User: My target is a DUF1828 domain-containing protein from the Terrabacteria group, possibly just one domain of it: MTIINLMQAYELDKLSKLDFTDGEILHTLQTGDVSVWQEKVPNYEFSETMALYQEGEQIFIDALHGNYSIKYVTLPGIKRLLYIRFQLEEGKDYQLLETGIQHLTCDEEVIAKLQHMLSTNWSLAKQVDGTYSIFVK

My starting design is this 92-residue minibinder: MSSEEFIRALAEGKVSLEELEEFLRELRESRGGAASISEAAYPAVPKAPYDDESQDEIVALLQRYGVNPAFLDDFLFQQLVKAYGVWKRRQQ

Predicted structure:
Amino acid sequence: MTIINLMQAYELDKLSKLDFTDGEILHTLQTGDVSVWQEKVPNYEFSETMALYQEGEQIFIDALHGNYSIKYVTLPGIKRLLYIRFQLEEGKDYQLLETGIQHLTCDEEVIAKLQHMLSTNWSLAKQVDGTYSIFVK
Amino acid sequence: MSSEEFIRALAEGKVSLEELEEFLRELRESRGGAASISEAAYPAVPKAPYDDESQDEIVALLQRYGVNPAFLDDFLFQQLVKAYGVWKRRQQ
């Protein structure tokens, strides 16, 4: 599982939600000109995406599909990750606390991805009511 | 000074070690109204590598001053790491 930084995670998640195929994404990276992505997501440079691609094409494709772990993610970072990649919203799909997340309701497939995506300082646990919590260990 | 202004000043080499330490200590005091950087200001630092050593050092410094990095604003954390890396390299 590739370990990436928080901004790599955001860029990949934003990119994965644009309606490009893997082949189109790779072609754009090969040109070295990501302006077509920057036009759709205007405050993102995608420089961290380019850096990851330069580590290896298969590593990049795996990460593009959410097969990564984040080296260090903060609580607001988890909130953004949930929104960008999984369309999960505070107050709708979970409750944001000052120290964590509770009452997270989502598909088990999302939980499985979160288990490997969150940095090791976070604990994702199923509660007796069937919802999930995310708190620091 | 806003967190964005501080981050830029740090990356530009305009911040002393003493001022950096003071900023980190002040993050301890901002519970509930935590310092932040808006997504619209991303990226606040010029193109610079995000390196693991700088991240580890920032985490350690924050912990030394009683700040739990796990609750820090995400754009602030990321930009602080990048700006610190640039600043550190200028210091040799």
């Amino acid at each position: 599982m590739t370990i990436i930084n928080l901004m790599q995670a955001y860029e990949l998640d934003k990119l994965s939600k644009l309606d490009f195929t893997d082949g189109e994404i790779l072609h754009t990276l090969q040109t070295g000109d990501v302006s077509v992505w920057q036009e759709k997501v205007p405050n993102y440079e995608f420089s961290e995406t380019m850096a990851l691609y330069q580590e290896g094409e298969q590593i990049f494709i795996d990460a593009l599909h959410g097969n990564y772990s984040i080296k260090y993610v903060t609580l607001p970072g988890i909130k953004r990750l949930l929104y960008i990649r999984f369309q999960l919203e505070e107050g709708k799909d979970y409750q944001l606390l000052e120290t964590g997340i509770q009452h997270l309701t989502c598909d088990e497939e999302v939980i499985a991805k979160l288990q490997h995506m969150l940095s090791t300082n976070w604990s994702l646990a199923k509660q007796v009511d069937g919802t999930y919590s995310i708190f620091v260990k | 000074m806003s967190s964005e202004e501080f981050i830029r000043a740090l990356a530009e080499g305009k911040v002393s070690l003493e001022e950096l330490e003071e900023f980190l200590r002040e993050l301890r005091e901002s519970r509930g109204g935590a310092a932040s950087i808006s997504e619209a200001a991303y990226p606040a630092v010029p193109k610079a590598p995000y390196d693991d050593e700088s991240q580890d050092e920032i985490v350690a410094l924050l912990q030394r001053y009683g700040v739990n990095p796990a609750f820090l604003d995400d754009f602030l954390f990321q930009q602080l790491v990048k700006a610190y890396g640039v600043w550190k390299r200028r210091q040799q």

How does it sit?

Advisor: Every structure and outcome here is a model's prediction, untested by experiment. In the binder's fourth helix, D74 hydrogen-bonds to target Y10 and pairs with R80, while F75 and F77 lie against target M7 and Y72, respectively. The preceding loop makes backbone hydrogen bonds and sets F71 among target L75, T99 and V136. Farther along the interface, binder E39 and Y42 meet target Y44, and binder D56 pairs with target K71.

User: Should I expect I37→E + D52→L + A70→L to leave binding intact, or change it?

Advisor: Change it, for the worse, by prediction. Leucine 70 reaches target N121 and V136 but lacks alanine's backbone hydrogen bond to Y72. Position 52 still touches target K71, and 37 stays off the interface. Binder E39 also loses target Y44. No single change can be blamed, and the start remains the running best.

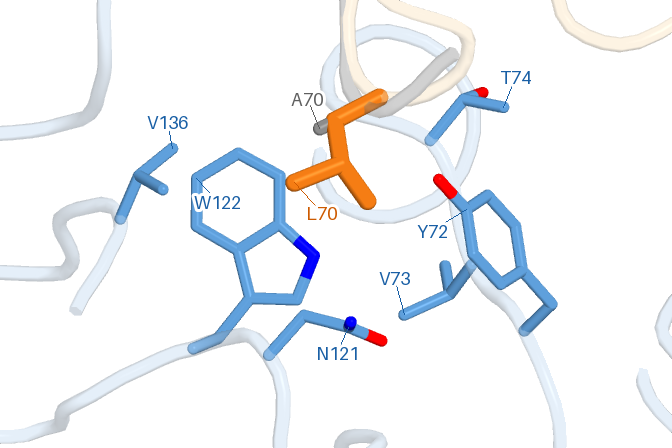
A70→L near target Y72, N121, W122 and V136, with the old side chain gray, the new one orange and target residues blue. These views use one predicted model apiece and draw its polar contacts as dashes; a bond that most other predictions lack is treated as absent in the text.

User: In the model, does Q78→N tighten or loosen the complex?

Advisor: It tightens the modelled complex, making this variant the running best. Both amides rest against target M7, so the contacts don't explain the gain. A shorter side chain may simply fit better there.

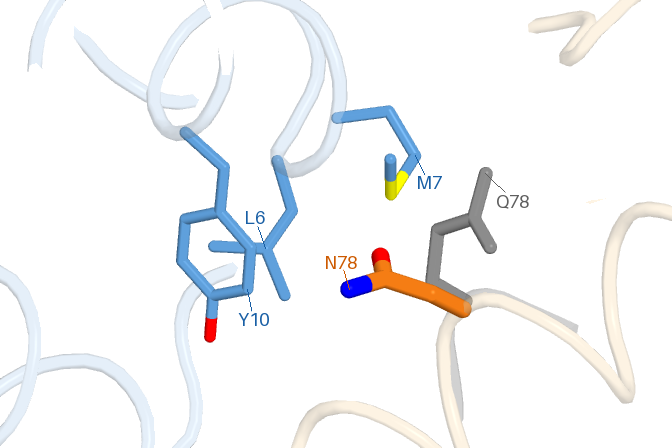
Q78→N beside target L6, M7 and Y10.

User: Up, down, or flat: binding after S36→A + A44→L + K82→R?

Advisor: Up, as predicted, and all three carry forward. Lysine 82 has no lasting contact in the previous best, whereas arginine forms a salt bridge with target E45. Binder K47 and Y50 gain backbone hydrogen bonds to target E45 and E48. Arginine plausibly suits this acidic patch, though the changes at 36 and 44, both off the interface, could contribute.

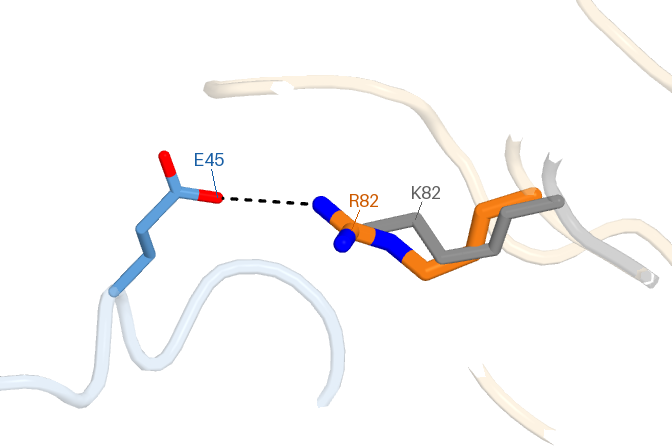
K82→R beside target E45.

User: Quick sanity check on A40→V + D52→E: gain, loss, or wash?

Advisor: A large predicted loss. Position 40 only grazes target N43 either way, and glutamate keeps aspartate's salt bridge to target K71. Those contacts explain little, but binder Y50 loses its hold on target M7 and E48, suggesting a shifted loop.

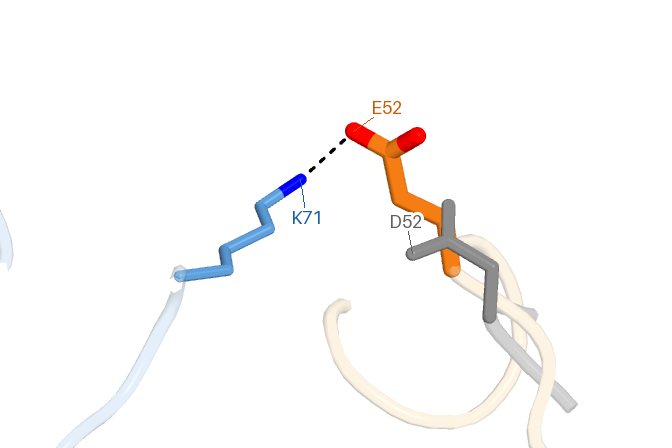
D52→E beside target K71.

User: Tell me whether the E39→Y + A48→V + P49→N variant gains or loses affinity.

Advisor: It loses a great deal of predicted affinity. Glutamate 39 pairs with target K14 and R80 and hydrogen-bonds to N43 and Y44; uncharged tyrosine keeps none of this. That seems the likeliest cause, although removing proline 49 could also loosen the loop. Neither V48 nor N49 engages the target.

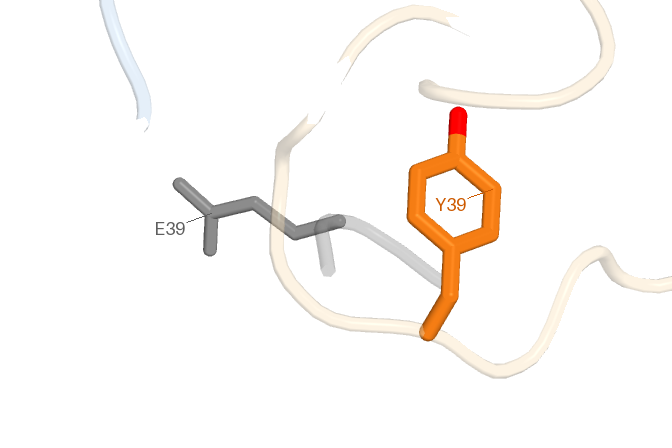
E39→Y, with the old binder laid onto the new pose and no target residue close enough to draw.

User: Would Q55→E + N78→P preserve binding, or change it?

Advisor: It is expected to weaken it. Glutamate 55 gains a salt bridge to target K71, but binder D52 loses its own, so the pairing merely moves. Proline keeps asparagine's contacts with target L6 and M7, yet lacks a backbone NH and may strain the helix.

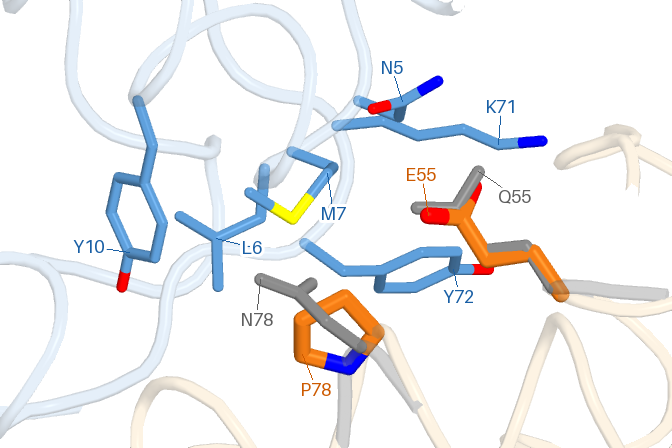
Q55→E and N78→P with target L6, M7, K71 and Y72.

User: Does P46→N + F71→M + D74→S tighten or loosen the modelled complex?

Advisor: It loosens the modelled complex. Serine 74 keeps the hydrogen bond to target Y10 but gives up the R80 salt bridge and contact with P76 and G77. Methionine 71 no longer reaches target V136, and position 46 stays peripheral. Lost charge and lost hydrophobic contact could both matter.

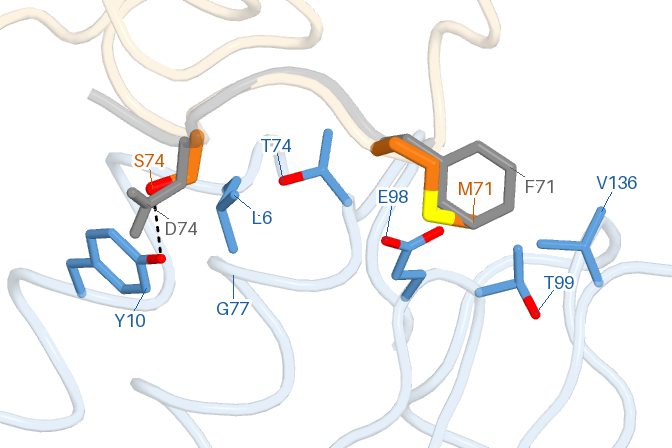
D74→S and F71→M near target Y10, G77, T99 and V136.

User: Binding after Y50→V + F75→P + F77→L: up, down, or flat?

Advisor: Far down in the prediction, with no reliable placement of the binder, so new contacts can't be read. The variant removes rings that cover target N5, M7, Y10 and Y72, and its proline may also disturb the binder's fourth helix.

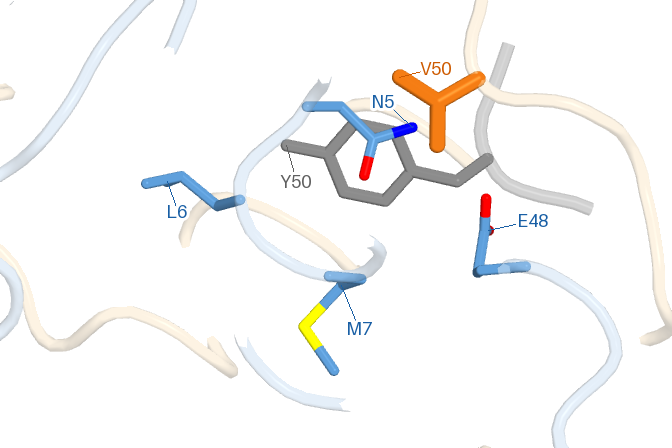
Y50→V with target N5, L6, M7 and E48.

User: And Y50→W + P69→V + F77→W: gain, loss, or wash?

Advisor: A predicted loss. Tryptophan 50 keeps target N5 but loses tyrosine's contacts with M7 and E48. Tryptophan 77 meets the same target residues as phenylalanine, and position 69 remains marginal. The bigger rings find no new partners, and binder R82 switches from target E45 to E48.

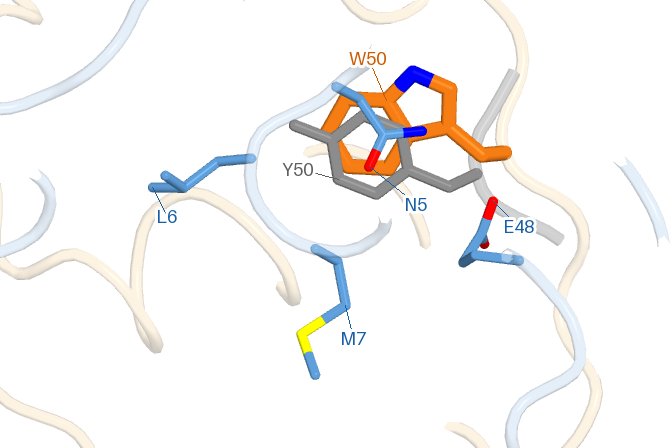
Y50→W near target N5, L6, M7 and E48.

User: Does the K47→F + N78→T variant gain or lose affinity?

Advisor: It gains predicted affinity and becomes the running best. Phenylalanine 47 keeps the backbone hydrogen bond to target E45 and now lies against that residue too. Compact threonine 78 retains target L6 while releasing M7. Binder P69 and A70 regain target Y72, as Q55 and D56 let it go. The credit can't be split between the changes.

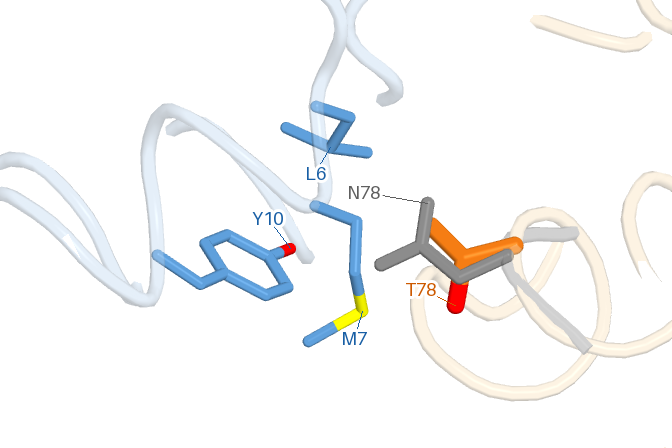
N78→T beside target L6, M7 and Y10.

User: Should I expect F47→M + D74→Q to leave binding intact?

Advisor: No, expect it to weaken sharply. Glutamine 74 hydrogen-bonds to target Y72 and T74, abandoning Y10 and R80. Methionine 47 trades target E45 for S47. The new hydrogen bonds apparently don't make up for the lost contacts.

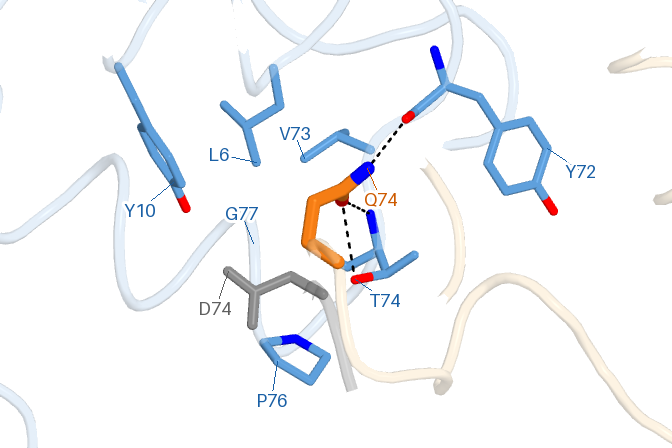
D74→Q among target Y10, Y72, T74 and G77.

User: In the model, does D52→E + D74→A + F77→L tighten or loosen the complex?

Advisor: It loosens the modelled complex greatly. Alanine 74 still touches target Y10, but can neither hydrogen-bond to it nor pair with R80. Leucine 77 only skims target Y72 and T74. Glutamate 52 gains a salt bridge to target K71, which doesn't rescue the variant.

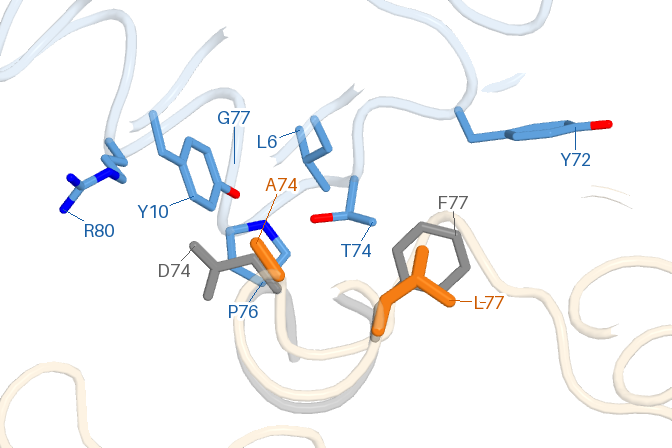
D74→A and F77→L near target Y10, Y72, T74 and R80.

User: Up, down, or flat for F77→L alone?

Advisor: Down, by prediction. Leucine keeps target Y72 but misses T74, and binder V59 loses Y72. This isolated change suggests that a broad, flat ring covers the patch better than a branched aliphatic side chain.

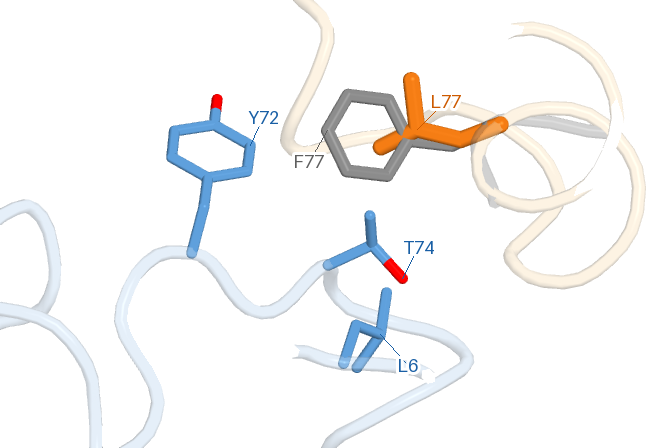
F77→L beside target L6, Y72 and T74.

User: Quick check on N68→V: gain, loss, or wash?

Advisor: A computed loss. Asparagine only brushes target Y72, and valine makes no lasting contact. However, binder F71 loses target L75, so asparagine may help shape the loop that presents that ring.

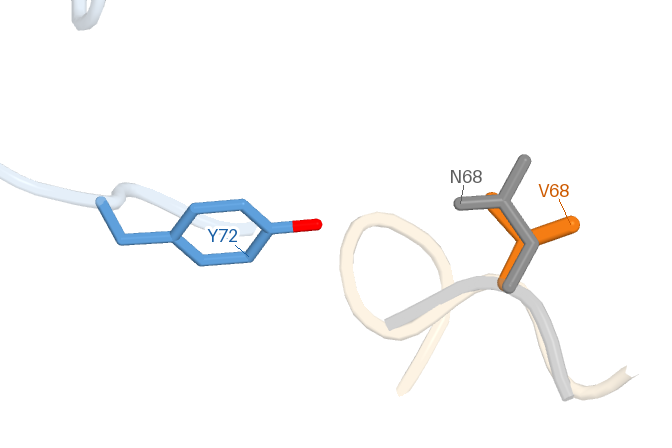
N68→V near target Y72.

User: Tell me whether E39→R + D56→M + T78→W gains or loses affinity.

Advisor: It loses predicted affinity. Arginine 39 drops all of glutamate's contacts, plausibly repelled by target K14 and R80. Methionine 56 forfeits the salt bridge to target K71. Tryptophan 78 leaves target L6 for M7 and E48, but its own effect is hidden among the charge changes.

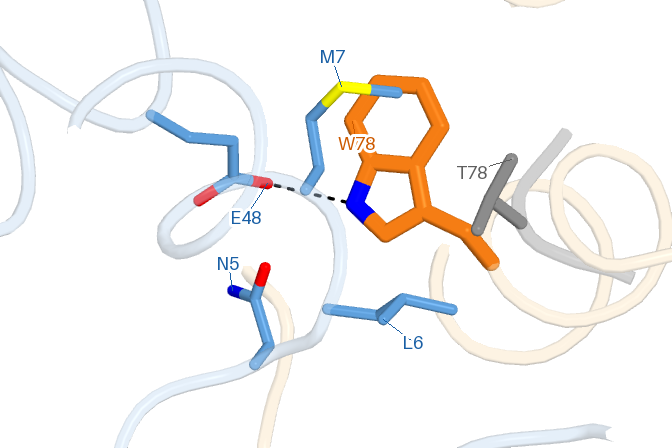
T78→W near target L6, M7 and E48.

User: Will Y42→F + R82→S leave binding intact, or change it?

Advisor: Change it, much for the worse, in the prediction. Phenylalanine 42 keeps tyrosine's contacts with target M7, N43 and Y44, but has no hydroxyl for E11. Short, neutral serine 82 loses the salt bridge to target E45. This variant alone can't separate the two.

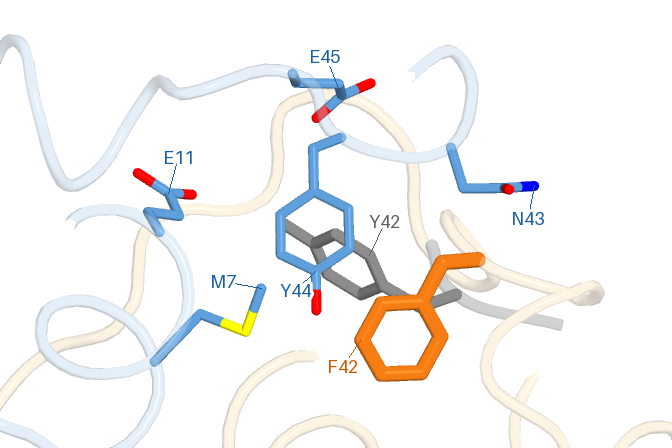
Y42→F among target M7, E11, N43 and Y44.

User: Does D74→Y + Q79→V tighten or loosen the modelled complex?

Advisor: It loosens the modelled complex considerably. Tyrosine 74 touches target R80 and hydrogen-bonds to the backbone of Y10, but cannot form aspartate's salt bridge. Its bulk may also displace binder F75, which loses target R80. Valine 79 gives up only a glancing contact with target M7.

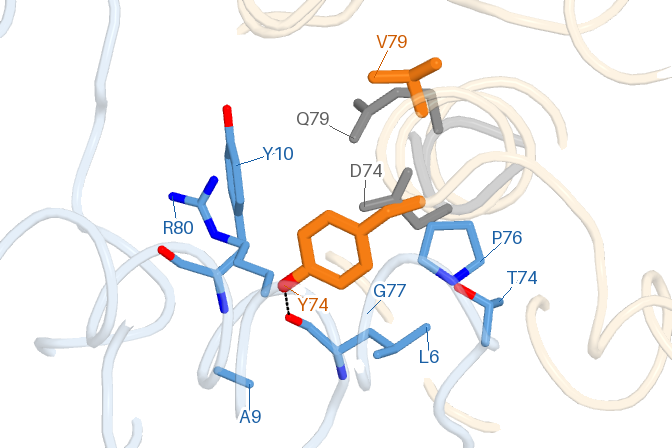
D74→Y and Q79→V near target L6, Y10, G77 and R80.

User: Up, down, or flat: binding after Y42→M?

Advisor: About flat, as predicted, so the running best stands. Methionine loses target M7, E11 and Y44 while keeping N43 and adding a backbone hydrogen bond to it. The bond to E11 thus looks dispensable, which points toward R82→S in the earlier pair, though it is never tried alone.

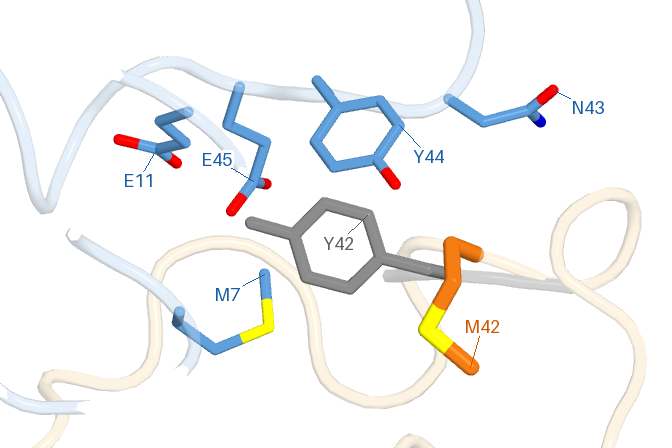
Y42→M near target M7, E11, N43 and Y44.

User: Which design is best overall, and what does this target want?

Advisor: The best carries S36→A + A44→L + K47→F + Q78→T + K82→R. Its predicted binding is far better than the start's, and its interface is modelled with confidence.

Its sequence is: MSSEEFIRALAEGKVSLEELEEFLRELRESRGGAAAISEAAYPLVPFAPYDDESQDEIVALLQRYGVNPAFLDDFLFTQLVRAYGVWKRRQQ

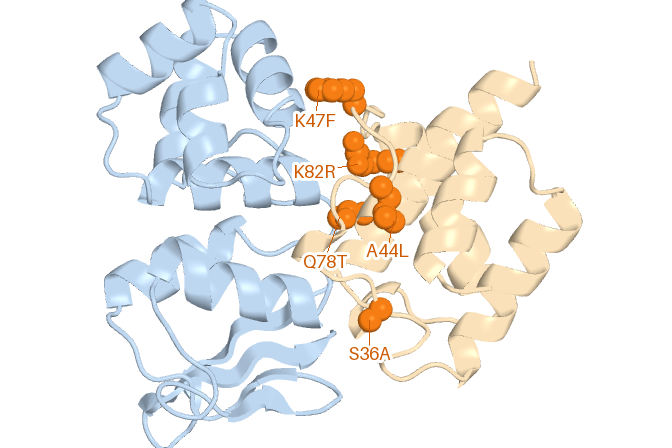
The whole final complex, with the target pale blue, the binder pale orange and side chains that differ from the start as orange spheres.

The predictions favor acidic binder residues facing the target's basic ones: D74 at R80 and Y10, E39 at K14 and R80, and probably D56 at K71. Every variant replacing D74 or E39 fares worse, though each includes other changes. Opposite target E45, they favor arginine at binder position 82 and phenylalanine at 47.

They also favor keeping the binder's rings: F77 over target Y72 and T74, the best supported, along with F71 by target V136, and F75 and Y50 by target M7. Position 78 seems to suit a small polar residue such as threonine or asparagine, N68 appears to support its loop, and position 42 tolerates methionine.

The predictions argue against removing those charges, shrinking F77 to leucine, or putting proline in the fourth helix. Larger side chains and extra salt bridges at target K71 bring no predicted gain when established contacts are lost along the way.